The starting design is a 120-residue nanobody modelled against the thiosulfate sulfurtransferase GlpE, where it sits across a patch of helices and their neighbouring loops.

The target sequence is: MSSYKQISVEETKEMISSDIYLLDIRDKSSYSSSHISGAIHVSNESIDEFVANADKDKKTIIYCYKGISSRDAAQYFFDIGFKDVFSMQGGYEMWVDSDV

The starting nanobody is: EVQLLESGGGEVQPGGSLRLSCAASGFTVSDYTMSWYRQAPGKQREWVSVILRNDVTNYAESVKGRFTISRDNAKNTLYLQMSSLRAEDTAVYYCAKYVYGEALGITPYWGQGTLVTVKP

A model of the two together, with the target as the first chain:
């Protein structure tokens, strides 16, 4: 069986200097207020353009507020052909908590 | 009321071709990302192909070069043209409409399925 994978905040920190996609799927206001450095905001309006131009072999890490809705998004990206897709456990909330 | 009605399944010899149709009602197919999935007996449902709202397509590795996804906006219908069929392509084929929620919540809405049987 093939599916997306879960990834921890600690594992994400180790990968973010690599050539990856880091996708923030929270609402635009939340993203604009603060987000993980290098994260790309993906919304209902931008997802088709992002997917059309993306290198689908590139590792892709998706995060939301708490790590729940990013699971569904990760499954979608996997289903449409992304080869290596992760949902970050704990979301942006856990990322912020872990950094200080 | 959204409906997806798959048709065109049937029995075929190895190396044969079929075209599956998915007639949509209650929405316009070109406004949504649409896909085909399949489920062989005793197996999990697996993705086959996708067509995005901007007409970009992609395929599972197992069907690349043999299957083509397309749509006809005048008939509001999604198609899967299958060629060079093999026994392992035997499955119930489903079309799916993706629905986008708030803060990028994405869920599929499924059709009823159409059976494709490739005789050994």
């Amino acid at each position: 069986m093939s599916s997306y994978k879960q990834i921890s905040v600690e594992e994400t920190k180790e990968m973010i200097s690599s050539d990856i996609y880091l996708l923030d799927i929270r609402d635009k206001s939340s993203y604009s207020s603060s987000h993980i450095s290098g994260a790309i905001h993906v919304s209902n309006e931008s997802i088709d353009e992002f997917v059309a131009n993306a290198d689908k072999d590139k590792k892709t890490i998706i995060y939301c507020y708490k790590g729940i809705s990013s699971r569904d998004a990760a499954q979608y990206f996997f289903d449409i052909g992304f080869k290596d897709v992760f949902s970050m456990q704990g979301g942006y909330e856990m990322w912020v908590d872990s950094d200080v | 009321e959204v409906q997806l009605l798959e048709s065109g399944g049937g029995e075929v010899q190895p190396g044969g071709s079929l075209r599956l149709s998915c007639a949509a009602s209650g929405f316009t197919v070109s406004d949504y990302t649409m896909s085909w999935y399949r489920q062989a007996p005793g197996k999990q449902r697996e993705w086959v192909s996708v067509i995005l709202r901007n007409d970009v397509t992609n395929y599972a590795e197992s069907v690349k070069g043999r299957f083509t996804i397309s749509r006809d906006n005048a008939k509001n219908t999604l198609y899967l043209q299958m060629s060079s069929l093999r026994a392992e392509d035997t499955a119930v084929y489903y079309c799916a409409k993706y629905v986008y929620g708030e803060a990028l919540g994405i869920t599929p809405y499924w059709g009823q399925g159409t059976l494709v049987t490739v005789k050994p």

Residues are numbered sequentially along each chain, not by an antibody scheme. The binder's Thr33 in CDR1 and Tyr98, Tyr100 and Ile106 in CDR3 gather around target Tyr76, while its Leu104 reaches target Ile25 and Ile47. CDR2 meets target Asp48, Val51, Ala52 and Ile80, and the binder's framework residues Tyr37 and Trp47 hydrogen-bond to target Asp79. All structures and changes in binding described here are predictions, not measurements. Each candidate makes one substitution in the parent sequence, the best design so far.

We begin with p.Tyr100Lys in CDR3. The tyrosine lies against target Asn44, Ile47 and Tyr76 and hydrogen-bonds to Tyr76. The substitution likely makes the nanobody a looser binder than the parent sequence, and it is dropped. The lysine variant cannot be placed reliably, but a flexible, charged chain is probably a poor replacement for a broad ring on this partly hydrophobic surface.

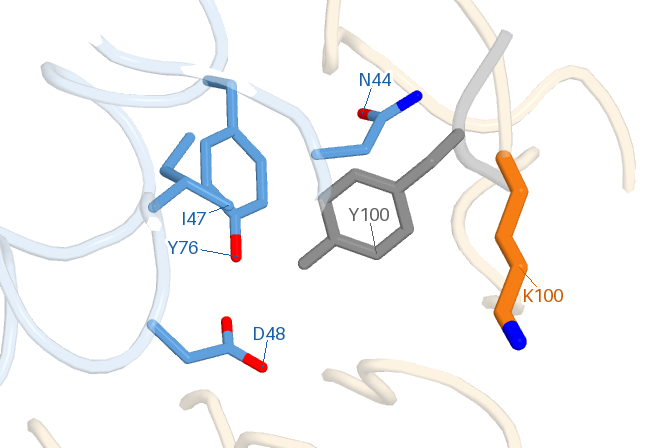
The p.Tyr100Lys site, with the old side chain in gray, the new one in orange, and target Asn44, Ile47, Asp48 and Tyr76 in blue. Dashes in these pictures mark polar contacts in a single prediction; only those that persist from model to model count as bonds in the text.

Next, p.Ile106Met changes a CDR3 isoleucine that rests on target Tyr76. This variant is predicted to lose affinity and is set aside. There is no dependable model of its contacts. Methionine is also hydrophobic, so the loss may reflect a need for isoleucine's compact, branched shape.

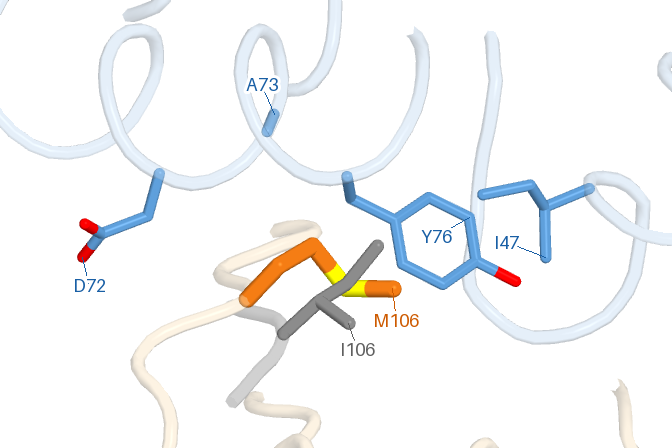
The p.Ile106Met site with target Ile47, Asp72, Ala73 and Tyr76.

In CDR2, p.Asn58Phe replaces an asparagine that hydrogen-bonds to the backbone of target Ile80. Carrying it, the binder forms a predicted interaction far stronger than that of the parent sequence, and Phe58 is carried forward. The ring lies against target Val51, Ala52 and Lys56. Elsewhere, binder Arg53 gains a hydrogen bond from its backbone to target Asp48, and binder Thr33 loses its bond to target Tyr76. Covering a nonpolar patch, which may include the lysine's hydrocarbon stem, seems to outweigh the lost polar contacts.

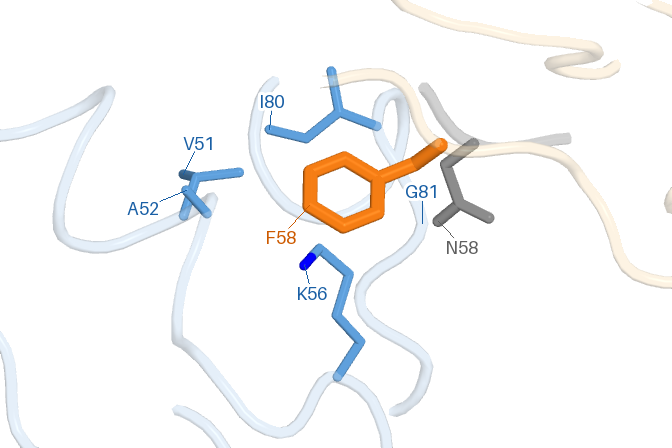
The p.Asn58Phe site with target Val51, Ala52, Lys56 and Ile80.

The substitution p.Tyr98Asp alters a CDR3 ring that touches target Tyr76. Checked in silico, it looks like a large downgrade and is discarded. No convincing bound arrangement emerges. Aspartate removes the aromatic surface and would put a negative charge near target Asp79, and either change could be costly.

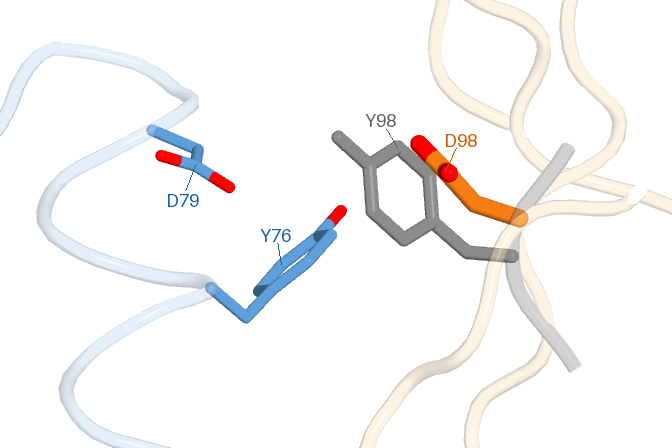
The p.Tyr98Asp site with target Tyr76 and Asp79.

With p.Val50Leu, a CDR2 side chain in contact with target Ile80 grows by one carbon. The result is likely a looser binder, so valine stays. Leucine reaches both Ile80 and Tyr76 of the target, but binder Tyr100 loses its hydrogen bond to Tyr76 and its contact with target Ile47. The added bulk may disturb the fit around the target's tyrosine.

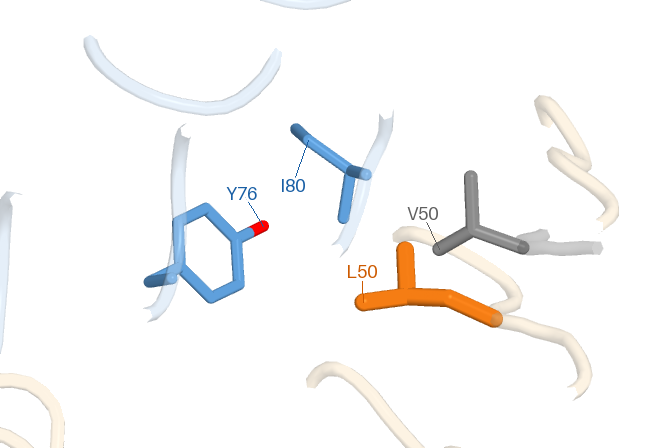
The p.Val50Leu site with target Tyr76 and Ile80.

The candidate p.Ile106Ser returns to the CDR3 isoleucine, which in the current parent sequence touches target Ala73 as well as Tyr76. The variant is computed to lose a great deal of affinity and is not kept. Its position on the target is uncertain, but a small, polar serine would presumably leave this hydrophobic spot unfilled.

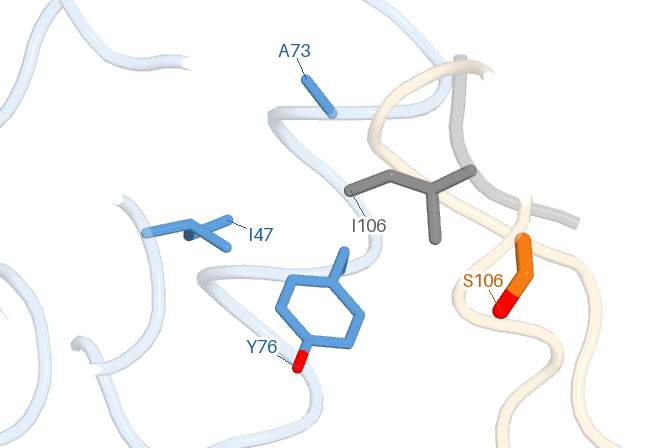
The p.Ile106Ser site with target Ile47, Ala73 and Tyr76.

In p.Tyr98Phe, the CDR3 ring resting against target Tyr76 sheds its hydroxyl. The modelled interaction is stronger than that of the parent sequence, so Phe98 joins Phe58 in the binder. The ring still meets target Tyr76, and no change in contacts explains the gain. One possibility is that the hydroxyl was partly shielded from water without finding a partner in return.

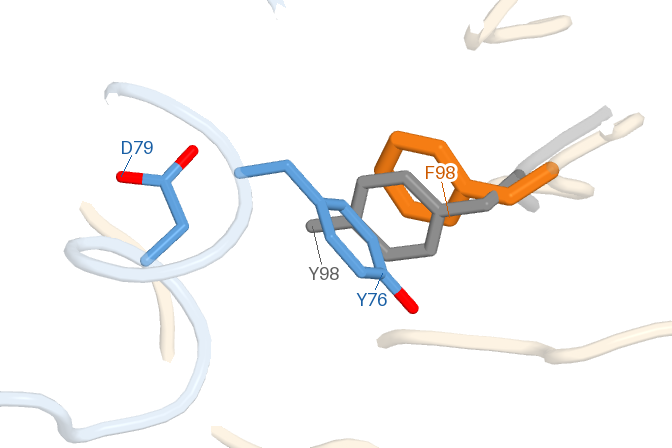
The p.Tyr98Phe site with target Tyr76 and Asp79.

The substitution p.Ile106Val shortens by one carbon the CDR3 side chain that meets target Ala73 and Tyr76. Computationally, this looks like a large downgrade, and isoleucine stays. Valine still touches Tyr76 but no longer reaches Ala73, and binder Ala103 loses contact with target Arg26. Taken with methionine and serine, this suggests that the site needs isoleucine's length and shape as well as its hydrophobicity.

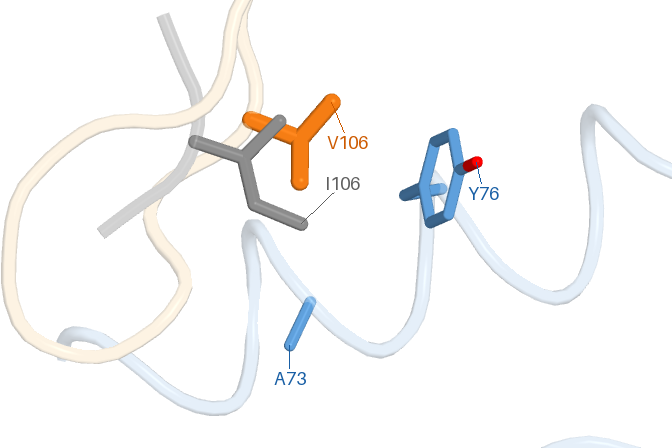
The p.Ile106Val site with target Ala73 and Tyr76.

Next comes p.Phe98Asn, which puts an amide in place of the CDR3 ring beside target Tyr76. It likely loosens binding relative to the parent sequence and is dropped. Asparagine still touches Tyr76, and binder Phe58 and Leu104 pick up target Ala52 and Asn44, respectively. However, hydrogen bonds disappear between binder Trp47 and the target Asp79 backbone and between binder Arg53 and the target Asn44 side chain, while binder Tyr100 leaves target Ile47. Everything tried at position 98 fits a preference for a nonpolar ring.

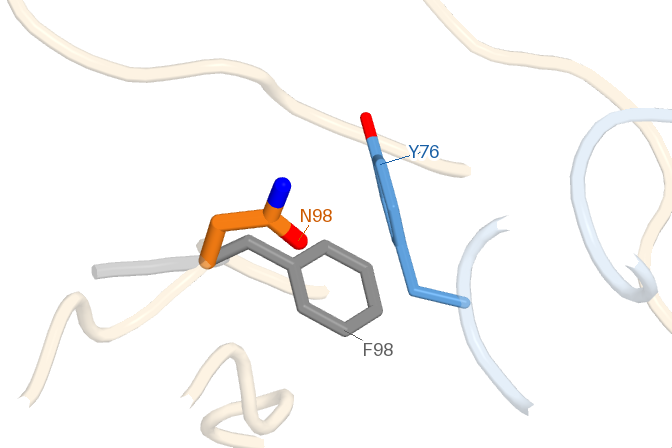
The p.Phe98Asn site with target Tyr76.

In CDR1, p.Val29Leu changes a residue with no lasting contact with the target. The variant is expected to keep about the same affinity, and the parent sequence stands. Leucine does not engage the target either, which probably explains why it matters so little.

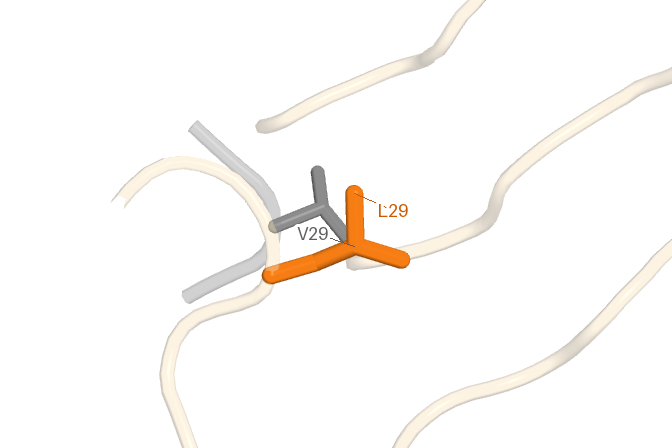
The p.Val29Leu site, with no target residue close enough to be drawn.

The candidate p.Leu104Phe changes the CDR3 leucine, now nestled against target Ile25, Ser43 and Ile47. With it, the binder's predicted interaction is weaker than that of the parent sequence, so it is set aside. Phenylalanine keeps those partners and adds target Val42, Asn44 and Ala73, and binder Phe58 gains target Ala52. Yet binder Tyr100 loses its packing against target Ile47 and Tyr76, and binder Ala103 leaves target Arg26. The larger ring appears to make its contacts at its neighbours' expense.

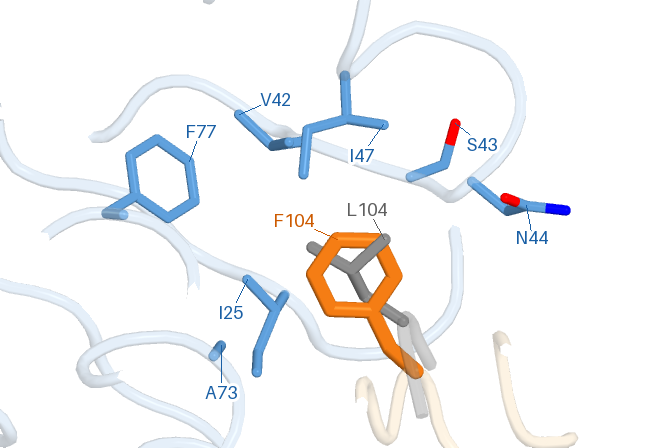
The p.Leu104Phe site with target Ile25, Val42, Ser43, Asn44, Ile47 and Ala73.

With p.Leu104Trp, the same leucine, against target Ile25, Ser43 and Ile47, becomes tryptophan. In silico this looks like a downgrade, and leucine remains. The indole touches target Ile25, Val42, Ile47 and Ala73, and binder Thr33, Tyr37 and Phe58 gain contacts. Within CDR3, though, Tyr100, Ala103 and Ile106 lose target Ile47, Arg26 and Ala73, respectively. Both aromatic replacements seem too bulky to let the rest of the loop settle.

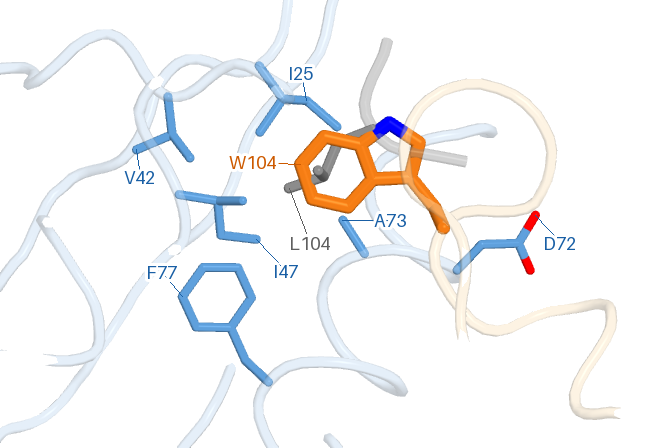
The p.Leu104Trp site, with the old binder laid onto the new pose, near target Ile25, Val42, Ile47 and Ala73.

Back in CDR2, p.Phe58Tyr adds a hydroxyl to the ring lying against target Val51 and Lys56. This likely makes a far looser binder, and it is rejected. Tyrosine keeps both contacts and even hydrogen-bonds to Lys56, but binder Trp47 loses its bond to the target Asp79 backbone and its contact with target Gly81. Accommodating the hydroxyl may shift the neighbouring framework, so a new hydrogen bond need not be a net gain.

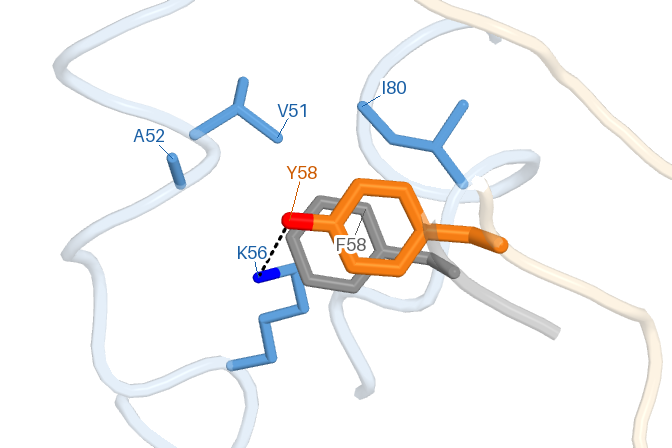
The p.Phe58Tyr site with target Val51, Ala52, Lys56 and Ile80.

The substitution p.Phe58Arg exchanges that same ring, on target Val51 and Lys56, for arginine. The variant suffers a large predicted loss of affinity, and phenylalanine stays. The ring's packing is gone and a positive charge now sits near target Lys56. Together these probably outweigh a new backbone-to-backbone hydrogen bond between binder Leu104 and target Ile25.

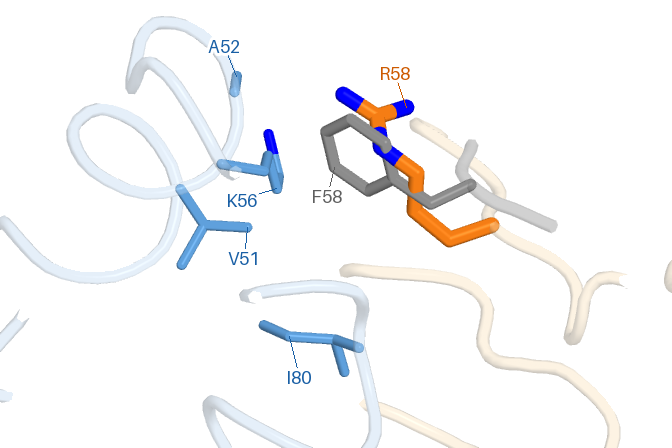
The p.Phe58Arg site with target Val51, Ala52, Lys56 and Ile80.

Also in CDR2, p.Arg53Tyr replaces an arginine that forms a salt bridge with target Asp48 and hydrogen bonds with target Asn44 and Asp48. The computed interaction is far weaker than that of the parent sequence, so arginine is retained. Tyrosine merely leans on Asp48. Binder Thr33 and Leu52 gain contacts, while binder Phe58 and Leu104 lose target Val51 and Ser43, respectively. Losing the charge pair and its surrounding hydrogen bonds is the likeliest cause.

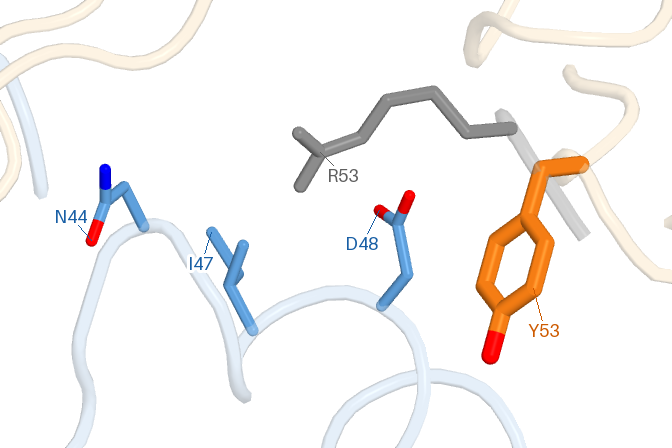
The p.Arg53Tyr site with target Asn44, Ile47 and Asp48.

In CDR3, p.Gly101Arg gives a side chain to a glycine that only grazes target Asn44. By computation it looks like a downgrade, and it is dropped. Arginine finds no stable partner, and target Tyr76 loses its packing with binder Tyr100 while gaining contact with binder Thr33. Glycine's backbone freedom may help the loop position Tyr100.

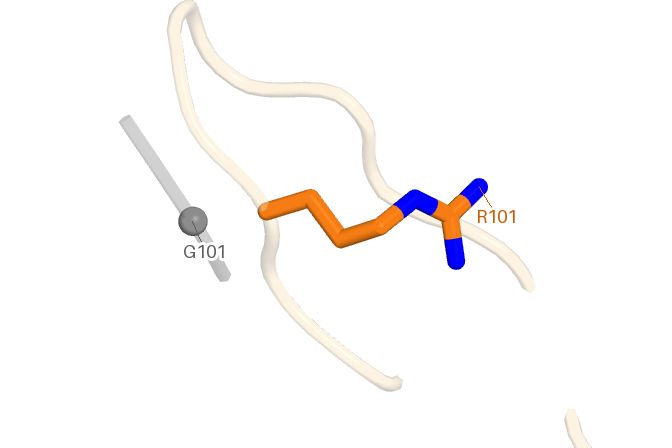
The p.Gly101Arg site, with no target residue close enough to be drawn.

The candidate p.Gly105Lys changes another CDR3 glycine, one with no persistent target contact. It likely makes a tighter binder and becomes the parent sequence. Lysine has no regular partner on the target either. Binder Phe58 gains target Ala52, while binder Arg53 loses its bond to the target Asn44 side chain and binder Leu104 leaves target Ser43. These shifts do not explain the gain, though an effect on loop shape or overall charge is possible.

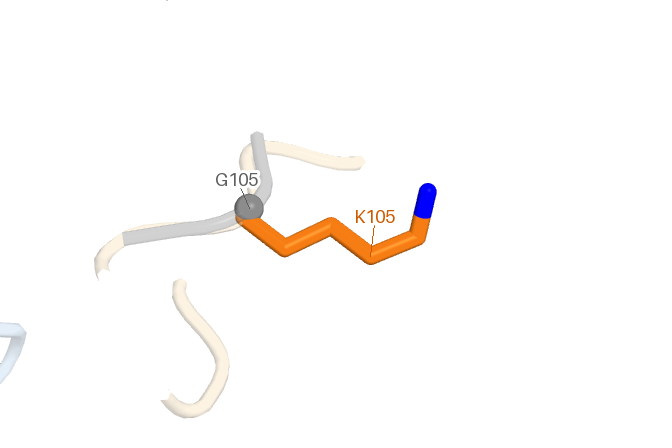
The p.Gly105Lys site, with no target residue close enough to be drawn.

The best design overall carries p.Asn58Phe, p.Tyr98Phe and p.Gly105Lys. It is predicted to bind far better than the starting nanobody, and its interface is modelled with confidence.

Its sequence is: EVQLLESGGGEVQPGGSLRLSCAASGFTVSDYTMSWYRQAPGKQREWVSVILRNDVTFYAESVKGRFTISRDNAKNTLYLQMSSLRAEDTAVYYCAKFVYGEALKITPYWGQGTLVTVKP

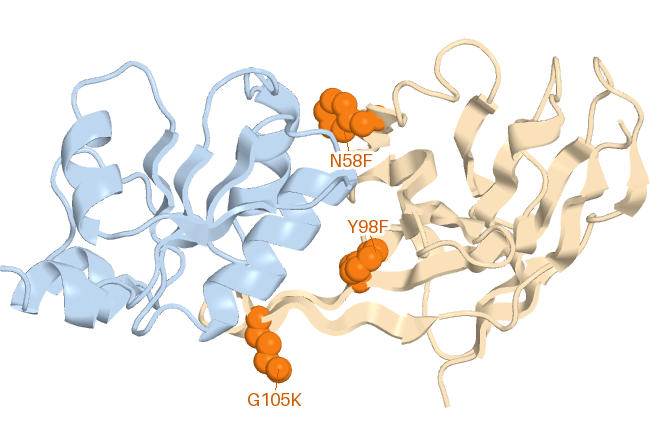
The whole final complex, with the target in pale blue, the binder in pale orange, and binder Phe58, Phe98 and Lys105 as orange spheres.

Against this face of GlpE, the predictions favor closely fitted hydrophobic side chains supported by polar anchors. Around target Tyr76, they favor a binder with phenylalanine at 98, tyrosine at 100 and isoleucine at 106, which also reaches target Ala73. Binder Leu104 suits target Ile25 and Ile47, and binder Val50 suits target Ile80. At binder position 58, a plain phenyl ring covers target Val51, Ala52 and Lys56, and at 53, arginine pairs with target Asp48. The binder's Tyr37 and Trp47 hydrogen-bond to target Asp79, although no candidate tests them directly. Glycine is preferred to arginine at binder position 101, and lysine to glycine at 105, for less certain reasons.

In the binder, the predictions disfavor extra bulk at 50 and 104, shorter or more flexible side chains at 106, small polar residues at 98, lysine at 100, a hydroxyl or positive charge at 58, and loss of the salt bridge at 53. Added contacts often come with losses at neighbouring residues, so each substitution is best judged by what it does to the whole modelled interface.